User: The target is a monophosphate synthesis protein from Wolinella succinogenes, possibly just one domain of it. What is the site like where this 71-residue minibinder sits?

Target: MMQKVVLVPLAKGFEELEAVTIIDVLRRAGARVVVAGLDSTDLVQSQGGIFIRPDSKMELIEPQNIDMIVLPGGWGGTVALASHPLVRSMVEALHKRQKPIGAICAAPYALSEIGVIEGQYTCYPGIQEKIQRGEFVESLVVESDHIFTSQGPATALPFALALVEKLFGKAQRDEVARAMLVSDS

Starting binder: MTFYDYMMRYNPTEEEIEVFDDFMERYEEIAAEGDPIEVVLEIMELFDDYEDQPIGPKMMRAWQEYMMNEQ

The two are predicted to dock like this:
Amino acid sequence: MMQKVVLVPLAKGFEELEAVTIIDVLRRAGARVVVAGLDSTDLVQSQGGIFIRPDSKMELIEPQNIDMIVLPGGWGGTVALASHPLVRSMVEALHKRQKPIGAICAAPYALSEIGVIEGQYTCYPGIQEKIQRGEFVESLVVESDHIFTSQGPATALPFALALVEKLFGKAQRDEVARAMLVSDS
Amino acid sequence: MTFYDYMMRYNPTEEEIEVFDDFMERYEEIAAEGDPIEVVLEIMELFDDYEDQPIGPKMMRAWQEYMMNEQ
């Protein structure tokens, strides 16, 4: 069986708790998670000053080889993602193929700027004021068609588990959650 | 509240305030011109010049949080 490939683009200012949680959880589930710099493979500095070395860069990523893209938050990182032509074209390509697209915290703004927010979504409270289309919902995780959104650092774990469930099914999601000691309550 | 007022909550030293004032002068020049989105991208690049200053990462985190919570 072919391994699921998840693209996580990183730009300076990304929210490290969100990004690392997404990467870690999806890798536990068996996904090949490709961490990509926007223009290079140089270290990317997070919002909190942590440096991460990408696995690749956006220009080397073939859209047809990607099963999901997930955008971490952080305001500066979000604006960089929203403004980058290769991020836009990747999201558009996945959207046309109805492949899962995730965004957390401020990052739903980037999806809105690209034009893929139409239904219900959530985001970091207040960011919805920058989003012109769709219906803001206060929920930890929102799935609307193939678009997954979540609110922030403290919701990154349930967000990532929802993405696992989309890619691998509920049984795999539950096994990952159990191994990570997620409470049932 | 202004970003300047927000940063003062961290009780910066006089040395740190000197660095922050230098940053704010350049910040205001960038913010005076251009598209709001391009201004954000340029401000994020401006932080590179302060990366090795103790207040640099604090300014970057604080500014991004300020921008998410202010209109």

Expert: The site spans helices, strands and loops, mixing nonpolar side chains and glycines with polar and charged groups. Every structure and outcome here is computed, not measured.

User: Which binds the target more strongly, the binder with Ile37Trp or our baseline, the starting design?

Expert: Neither; they look equivalent in the predictions. Ile37, in the binder's third helix, touches target Val79. Tryptophan keeps that contact, reaches target Ala82, Ser83, Tyr109 and Glu113, and hydrogen-bonds to Tyr109. The wider footprint brings no clear benefit, so the baseline stays.

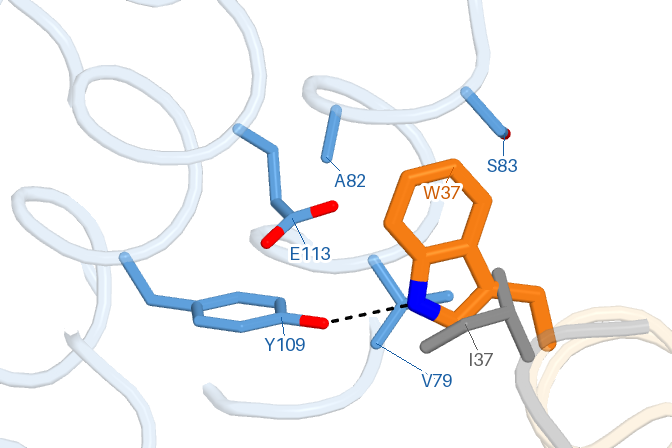
Ile37Trp, with the old side chain gray, the new one orange, and target Val79, Ala82, Ser83, Tyr109 and Glu113 blue. Throughout, dashed lines are the polar contacts of just the one model drawn; the text counts only contacts that most of the models share.

User: True or false: with Gln64Met, the binder no longer binds as well as the baseline.

Expert: True, it is predicted to bind less well. Gln64, in the binder's fourth helix, lies against target Gly13 and Gln47 and hydrogen-bonds to the Gly76 backbone. Methionine touches these and target Trp75 but cannot donate that bond, which may explain the loss.

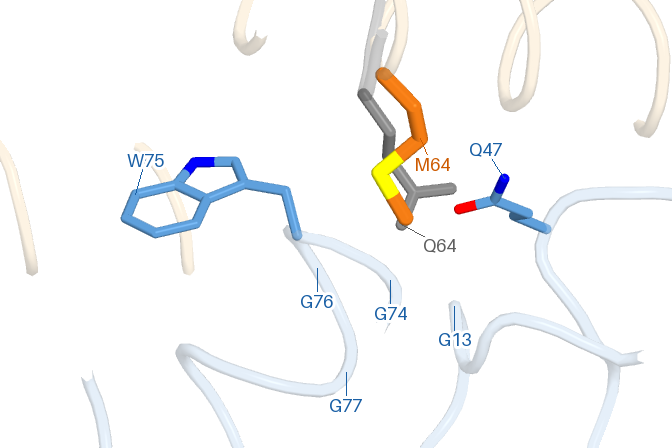
Gln64Met beside target Gly13, Gln47, Trp75 and Gly76.

User: Does Gln71Leu impair binding?

Expert: No; predicted binding is left intact. The binder's last residue trades a glancing contact with target Glu129 for contact with Gly126. That seems to matter little, and glutamine stays.

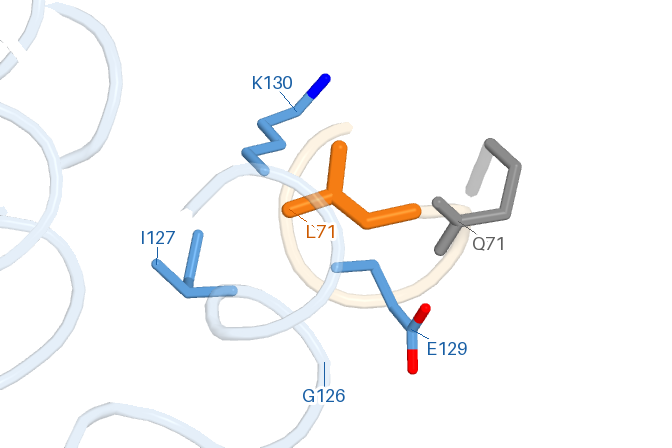
Gln71Leu near target Gly126, Glu129 and Lys130.

User: True or false: Asp48Trp would cost the binder some of its binding.

Expert: True, some modelled binding is lost. Asp48, in the binder's third helix, forms a salt bridge with target Lys12. Tryptophan rests against the lysine without pairing its charge. New contacts from binder Trp63 to target Trp75 and binder Gln71 to target Lys130 apparently do not compensate.

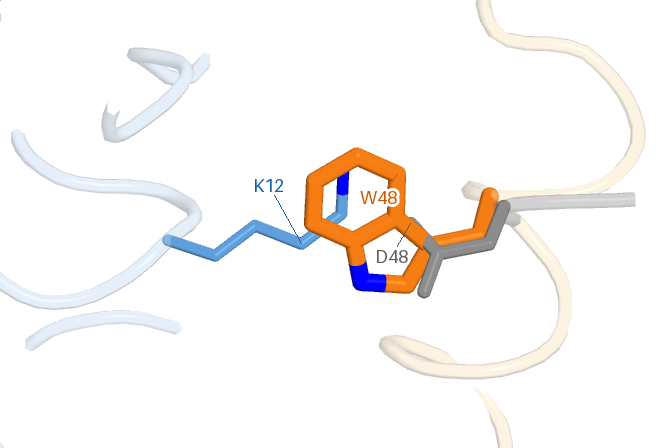
Asp48Trp beside target Lys12.

User: How does Phe47Glu rank against the baseline?

Expert: The baseline is predicted to bind far more strongly. Phe47, in the binder's third helix, only grazes target Lys12, yet the variant cannot be placed reliably on the target. The contacts do not explain this; perhaps the ring supports the binder's own fold.

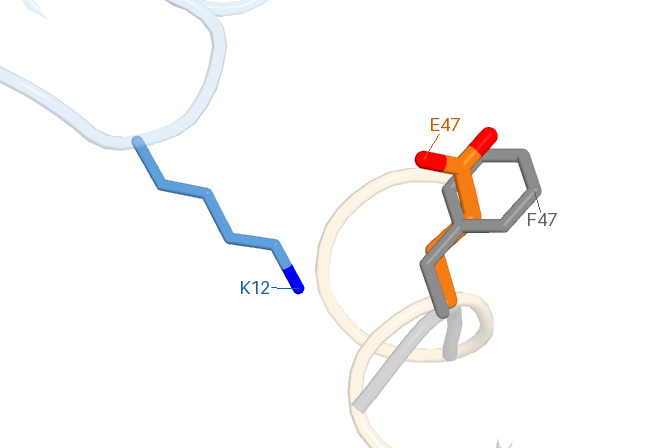
Phe47Glu near target Lys12.

User: True or false: with Gln64Tyr, the binder no longer binds as well.

Expert: True, it is expected to bind far less well. Where glutamine bonds to the backbone of target Gly76, tyrosine yields no dependable bound arrangement. Its ring is probably too bulky for this spot beside the target's backbone.

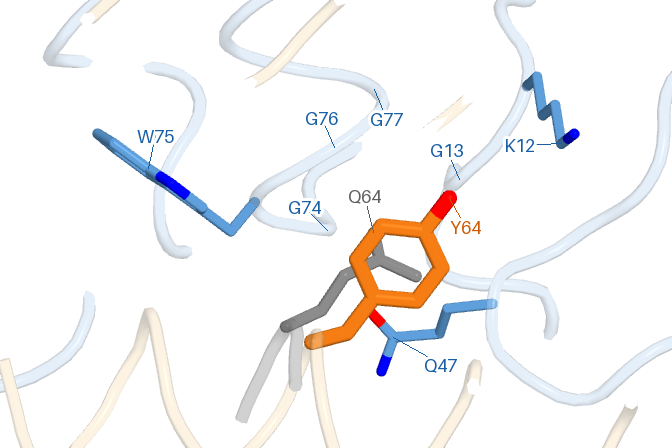
Gln64Tyr among target Lys12, Gly13, Gln47, Trp75 and Gly76.

User: Does Glu51Arg + Gln64Leu + Asn69Asp impair binding?

Expert: Yes, predicted binding is severely impaired, and the variant's placement is uncertain. In the baseline, binder loop residue Glu51 brushes target Gln45, and fourth-helix Asn69 brushes target Tyr124. Leucine cannot make the hydrogen bond of binder Gln64, but the other mutations alter charge, so none can be blamed alone.

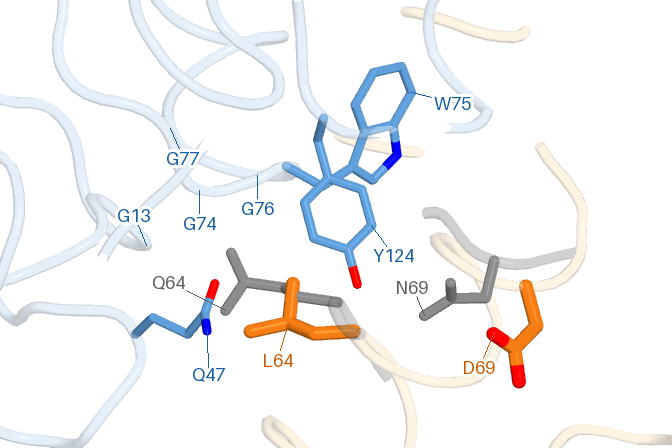
Gln64Leu and Asn69Asp, laid onto the earlier design's pose, with target Gln47, Trp75, Gly76 and Tyr124.

User: True or false: Gln64Ile would cost some binding.

Expert: True, computed binding falls. Isoleucine still meets target Gly13 and Gln47 and adds Trp75, but the bond to the Gly76 backbone disappears. As with methionine, nonpolar contact seems a poor substitute for an amide.

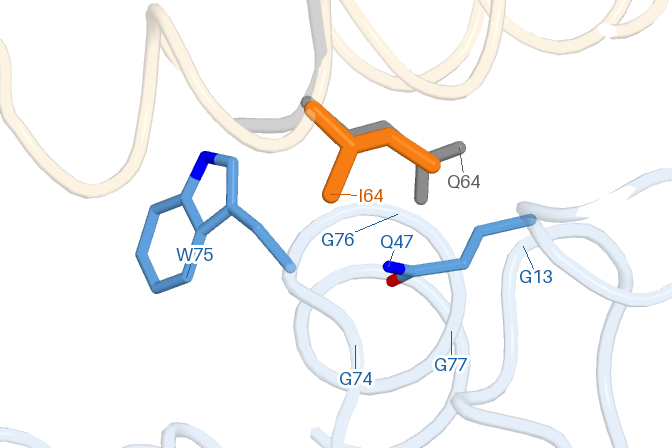
Gln64Ile beside target Gly13, Gln47, Trp75 and Gly76.

User: Which binds more strongly, Ile37Glu or the baseline?

Expert: Neither; the predictions are about level, so isoleucine stays. Glutamate keeps contact with target Val79 and hydrogen-bonds to Ser83 and Tyr109. It also approaches the target's negative Glu113, which may offset those bonds, or this position may simply be tolerant.

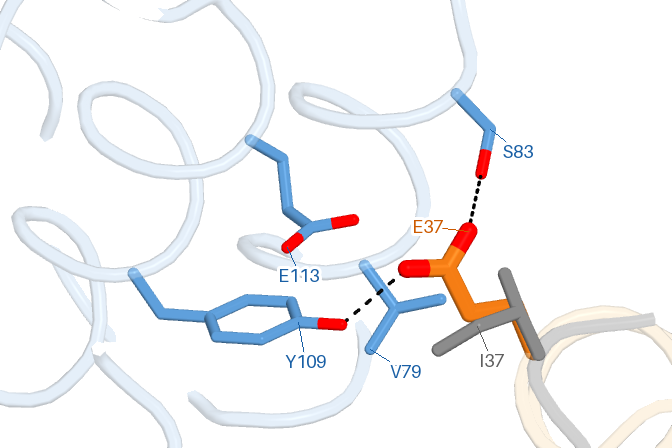
Ile37Glu with target Val79, Ser83, Tyr109 and Glu113.

User: True or false: with Pro57Glu, the binder falls short of the baseline.

Expert: False; it is predicted to bind about as well. Pro57, in the binder's fourth helix, skims target Gln47, whereas glutamate lies against Gly48. Binder Trp63 also gains contact with target Trp75 and Gly76. No clear advantage follows, and proline stays.

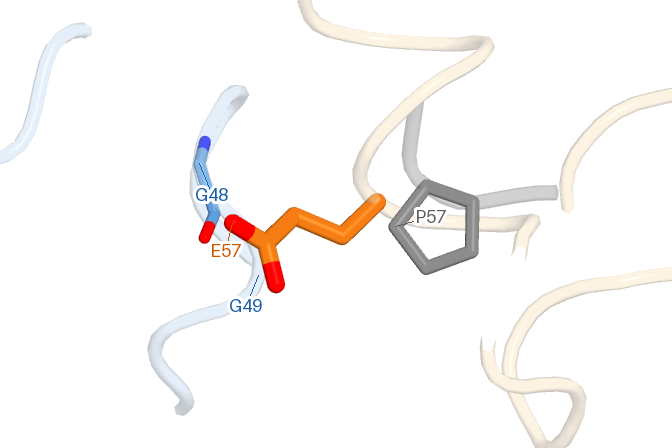
Pro57Glu beside target Gly48 and Gly49.

User: Does Val40Leu impair binding?

Expert: Yes, modelled binding is impaired. Val40, in the binder's third helix, touches target Val79. Leucine keeps that contact and reaches target Trp75, as does binder Trp63. Added contacts do not explain a loss, though the longer side chain may crowd a snug fit.

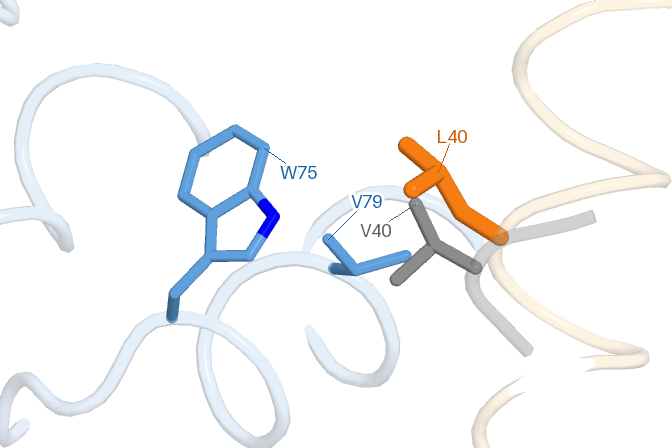
Val40Leu with target Trp75 and Val79.

User: True or false: Met44Asp would cost some binding.

Expert: True, and the predicted loss is large. Met44, in the binder's third helix, nestles against target Lys12 and Gly76, with a backbone hydrogen bond to Lys12. With aspartate, no convincing complex emerges. A short, charged side chain probably fills this space poorly and is costly to bury, even near a lysine.

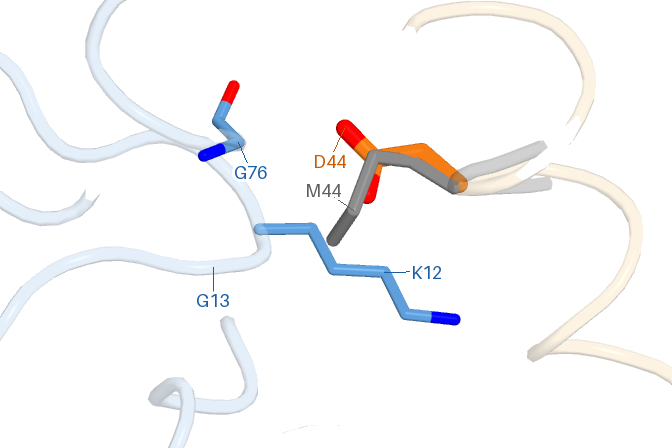
Met44Asp near target Lys12, Gly13 and Gly76.

User: Rank Gln64Asn against the baseline, which is still the starting design.

Expert: The variant is predicted to be stronger and becomes the baseline. Asparagine keeps the contact with target Gln47 and the bond to the Gly76 backbone, while leaving Gly13. Binder Asn69 also settles against target Tyr124. The shorter amide may preserve polar bonding while fitting more easily.

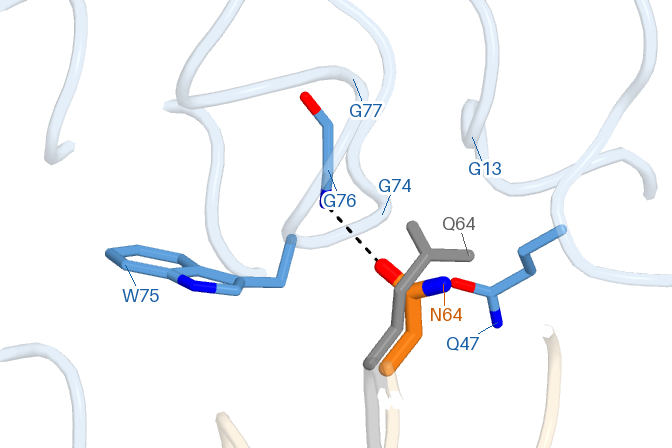
Gln64Asn beside target Gly13, Gln47, Trp75 and Gly76.

User: True or false: with Ile37Trp + Gln53Glu + Gly56Asn, the binder no longer binds as well as this baseline.

Expert: False; predicted binding improves, and all three mutations carry forward. Binder Trp37 again spreads from target Val79 to Ala82, Ser83, Tyr109 and Glu113, bonding to Tyr109. Binder loop position 53 has no lasting target contact before or after. In the fourth helix, Asn56 hydrogen-bonds to target Gln45, where glycine has no stable contact.

Elsewhere, binder Glu51 meets target Phe51, binder Met60 shifts from target Gln45 to Lys12, and binder Arg61 bonds to target Gln47. Binder Asn64 loses its bond to target Gly76, so that particular bond seems dispensable, and binder Asn69 loses its packing against target Tyr124. Ile37Trp alone is neutral in the starting design, but no variant isolates the source of this gain.

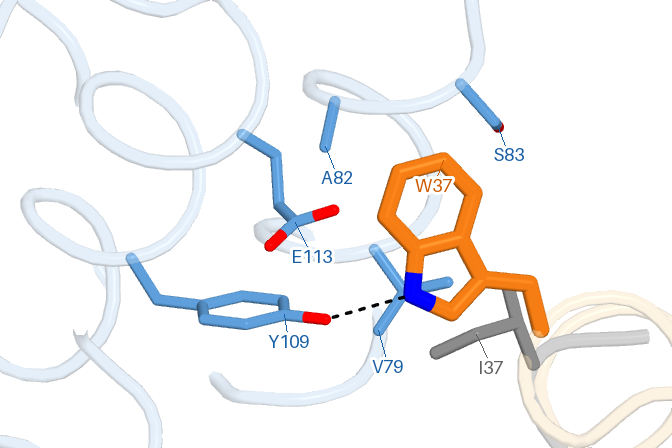
Ile37Trp with target Val79, Ala82, Ser83, Tyr109 and Glu113.

User: Does Pro36Ser impair binding?

Expert: No, it improves predicted binding and joins the baseline. Neither residue at this binder loop position stays in touch with the target, so contacts offer no explanation. Serine might help the neighbouring helix settle.

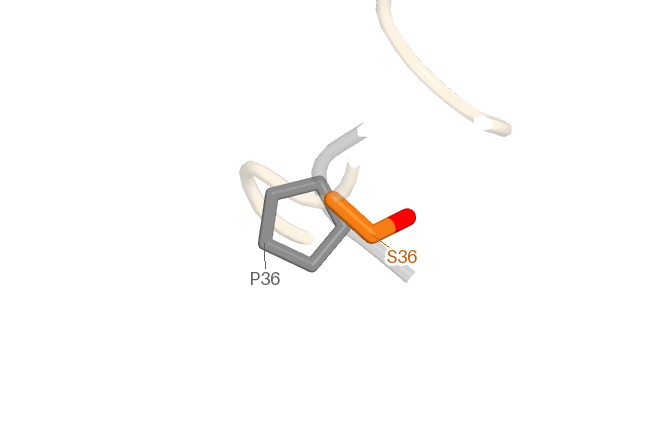
Pro36Ser, with no target residue close enough to be drawn.

User: True or false: Leu41Gln + Glu51Ile + Asn69Val would cost some binding.

Expert: True, computed binding drops, so the baseline stays. Position 41, in the binder's third helix, trades nonpolar contact with target Val79 and Ala80 for a hydrogen bond to Ser83. Binder Ile51 still touches target Phe51, and binder Val69 touches target Tyr124 without the hydrogen bond that asparagine makes in the current baseline. Binder Met68 gains target Cys105, while binder Arg61 loses its bond to target Gln47. Lost packing and lost bonds could both contribute.

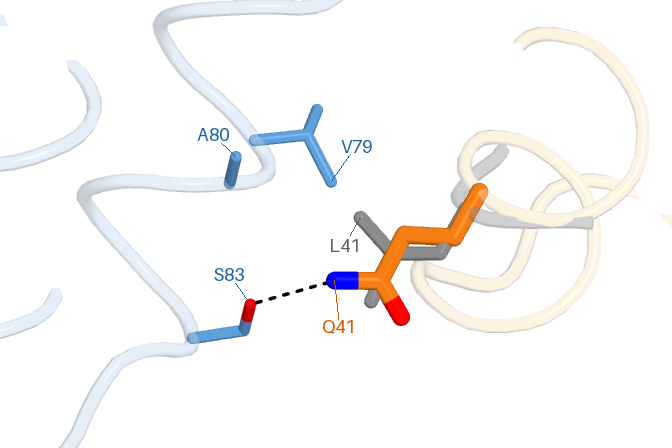
Leu41Gln beside target Val79, Ala80 and Ser83.

User: Which binds more strongly, Asn64Tyr or the baseline?

Expert: The baseline, by a wide predicted margin. Its Asn64 now rests against target Gln47 and hydrogen-bonds to both that residue and the Trp75 backbone. The tyrosine variant has no trustworthy placement, again suggesting too little room for the ring.

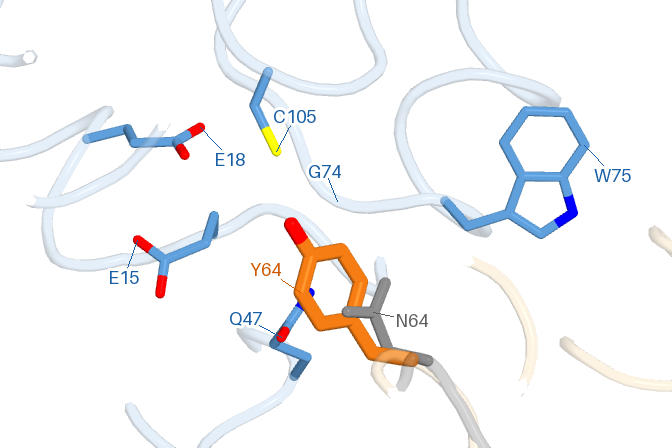
Asn64Tyr, laid onto the earlier design's pose, with target Glu15, Gln47, Trp75 and Cys105.

User: Which design is best overall?

Expert: The one carrying Pro36Ser + Ile37Trp + Gln53Glu + Gly56Asn + Gln64Asn. It is predicted to bind far better than the start, with a confidently modelled interface.

Final binder: MTFYDYMMRYNPTEEEIEVFDDFMERYEEIAAEGDSWEVVLEIMELFDDYEDEPINPKMMRAWNEYMMNEQ

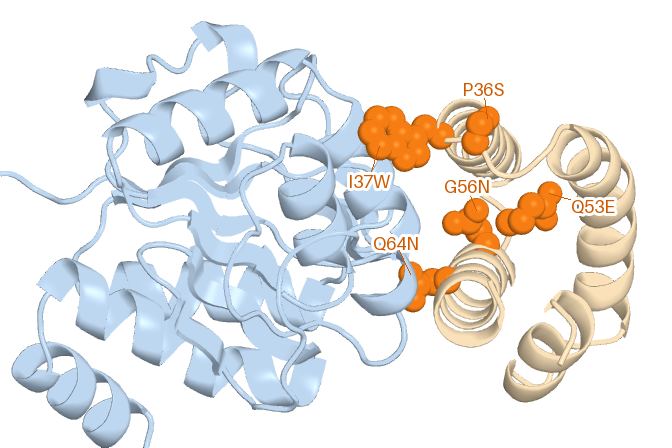
The final complex, with the target pale blue, the binder pale orange, and side chains that differ from the start as orange spheres.

User: What does this target want from a binder?

Expert: The predictions favor a small amide at binder position 64, able to bond with target Gln47 or the backbone around Trp75 and Gly76. They favor nonpolar side chains along the binder's third helix: compact Val40 against target Val79, Met44 against target Lys12 and Gly76, and probably Leu41. An acid at binder position 48 pairs with target Lys12.

In the final model, binder Arg61 also forms salt bridges with target Glu15 and Glu16, and binder Trp63, Met67 and Met68 gather around target Trp75, though no variant changes these positions. Binder Ser36 is favored despite lacking steady contact, while Trp37, Glu53 and Asn56 are supported only as a group.

The predictions argue against tyrosine or nonpolar replacements at binder position 64, leucine at 40, aspartate at 44, glutamate at 47, and trading the charge at 48 for bulk. They do not reward extra contact for its own sake.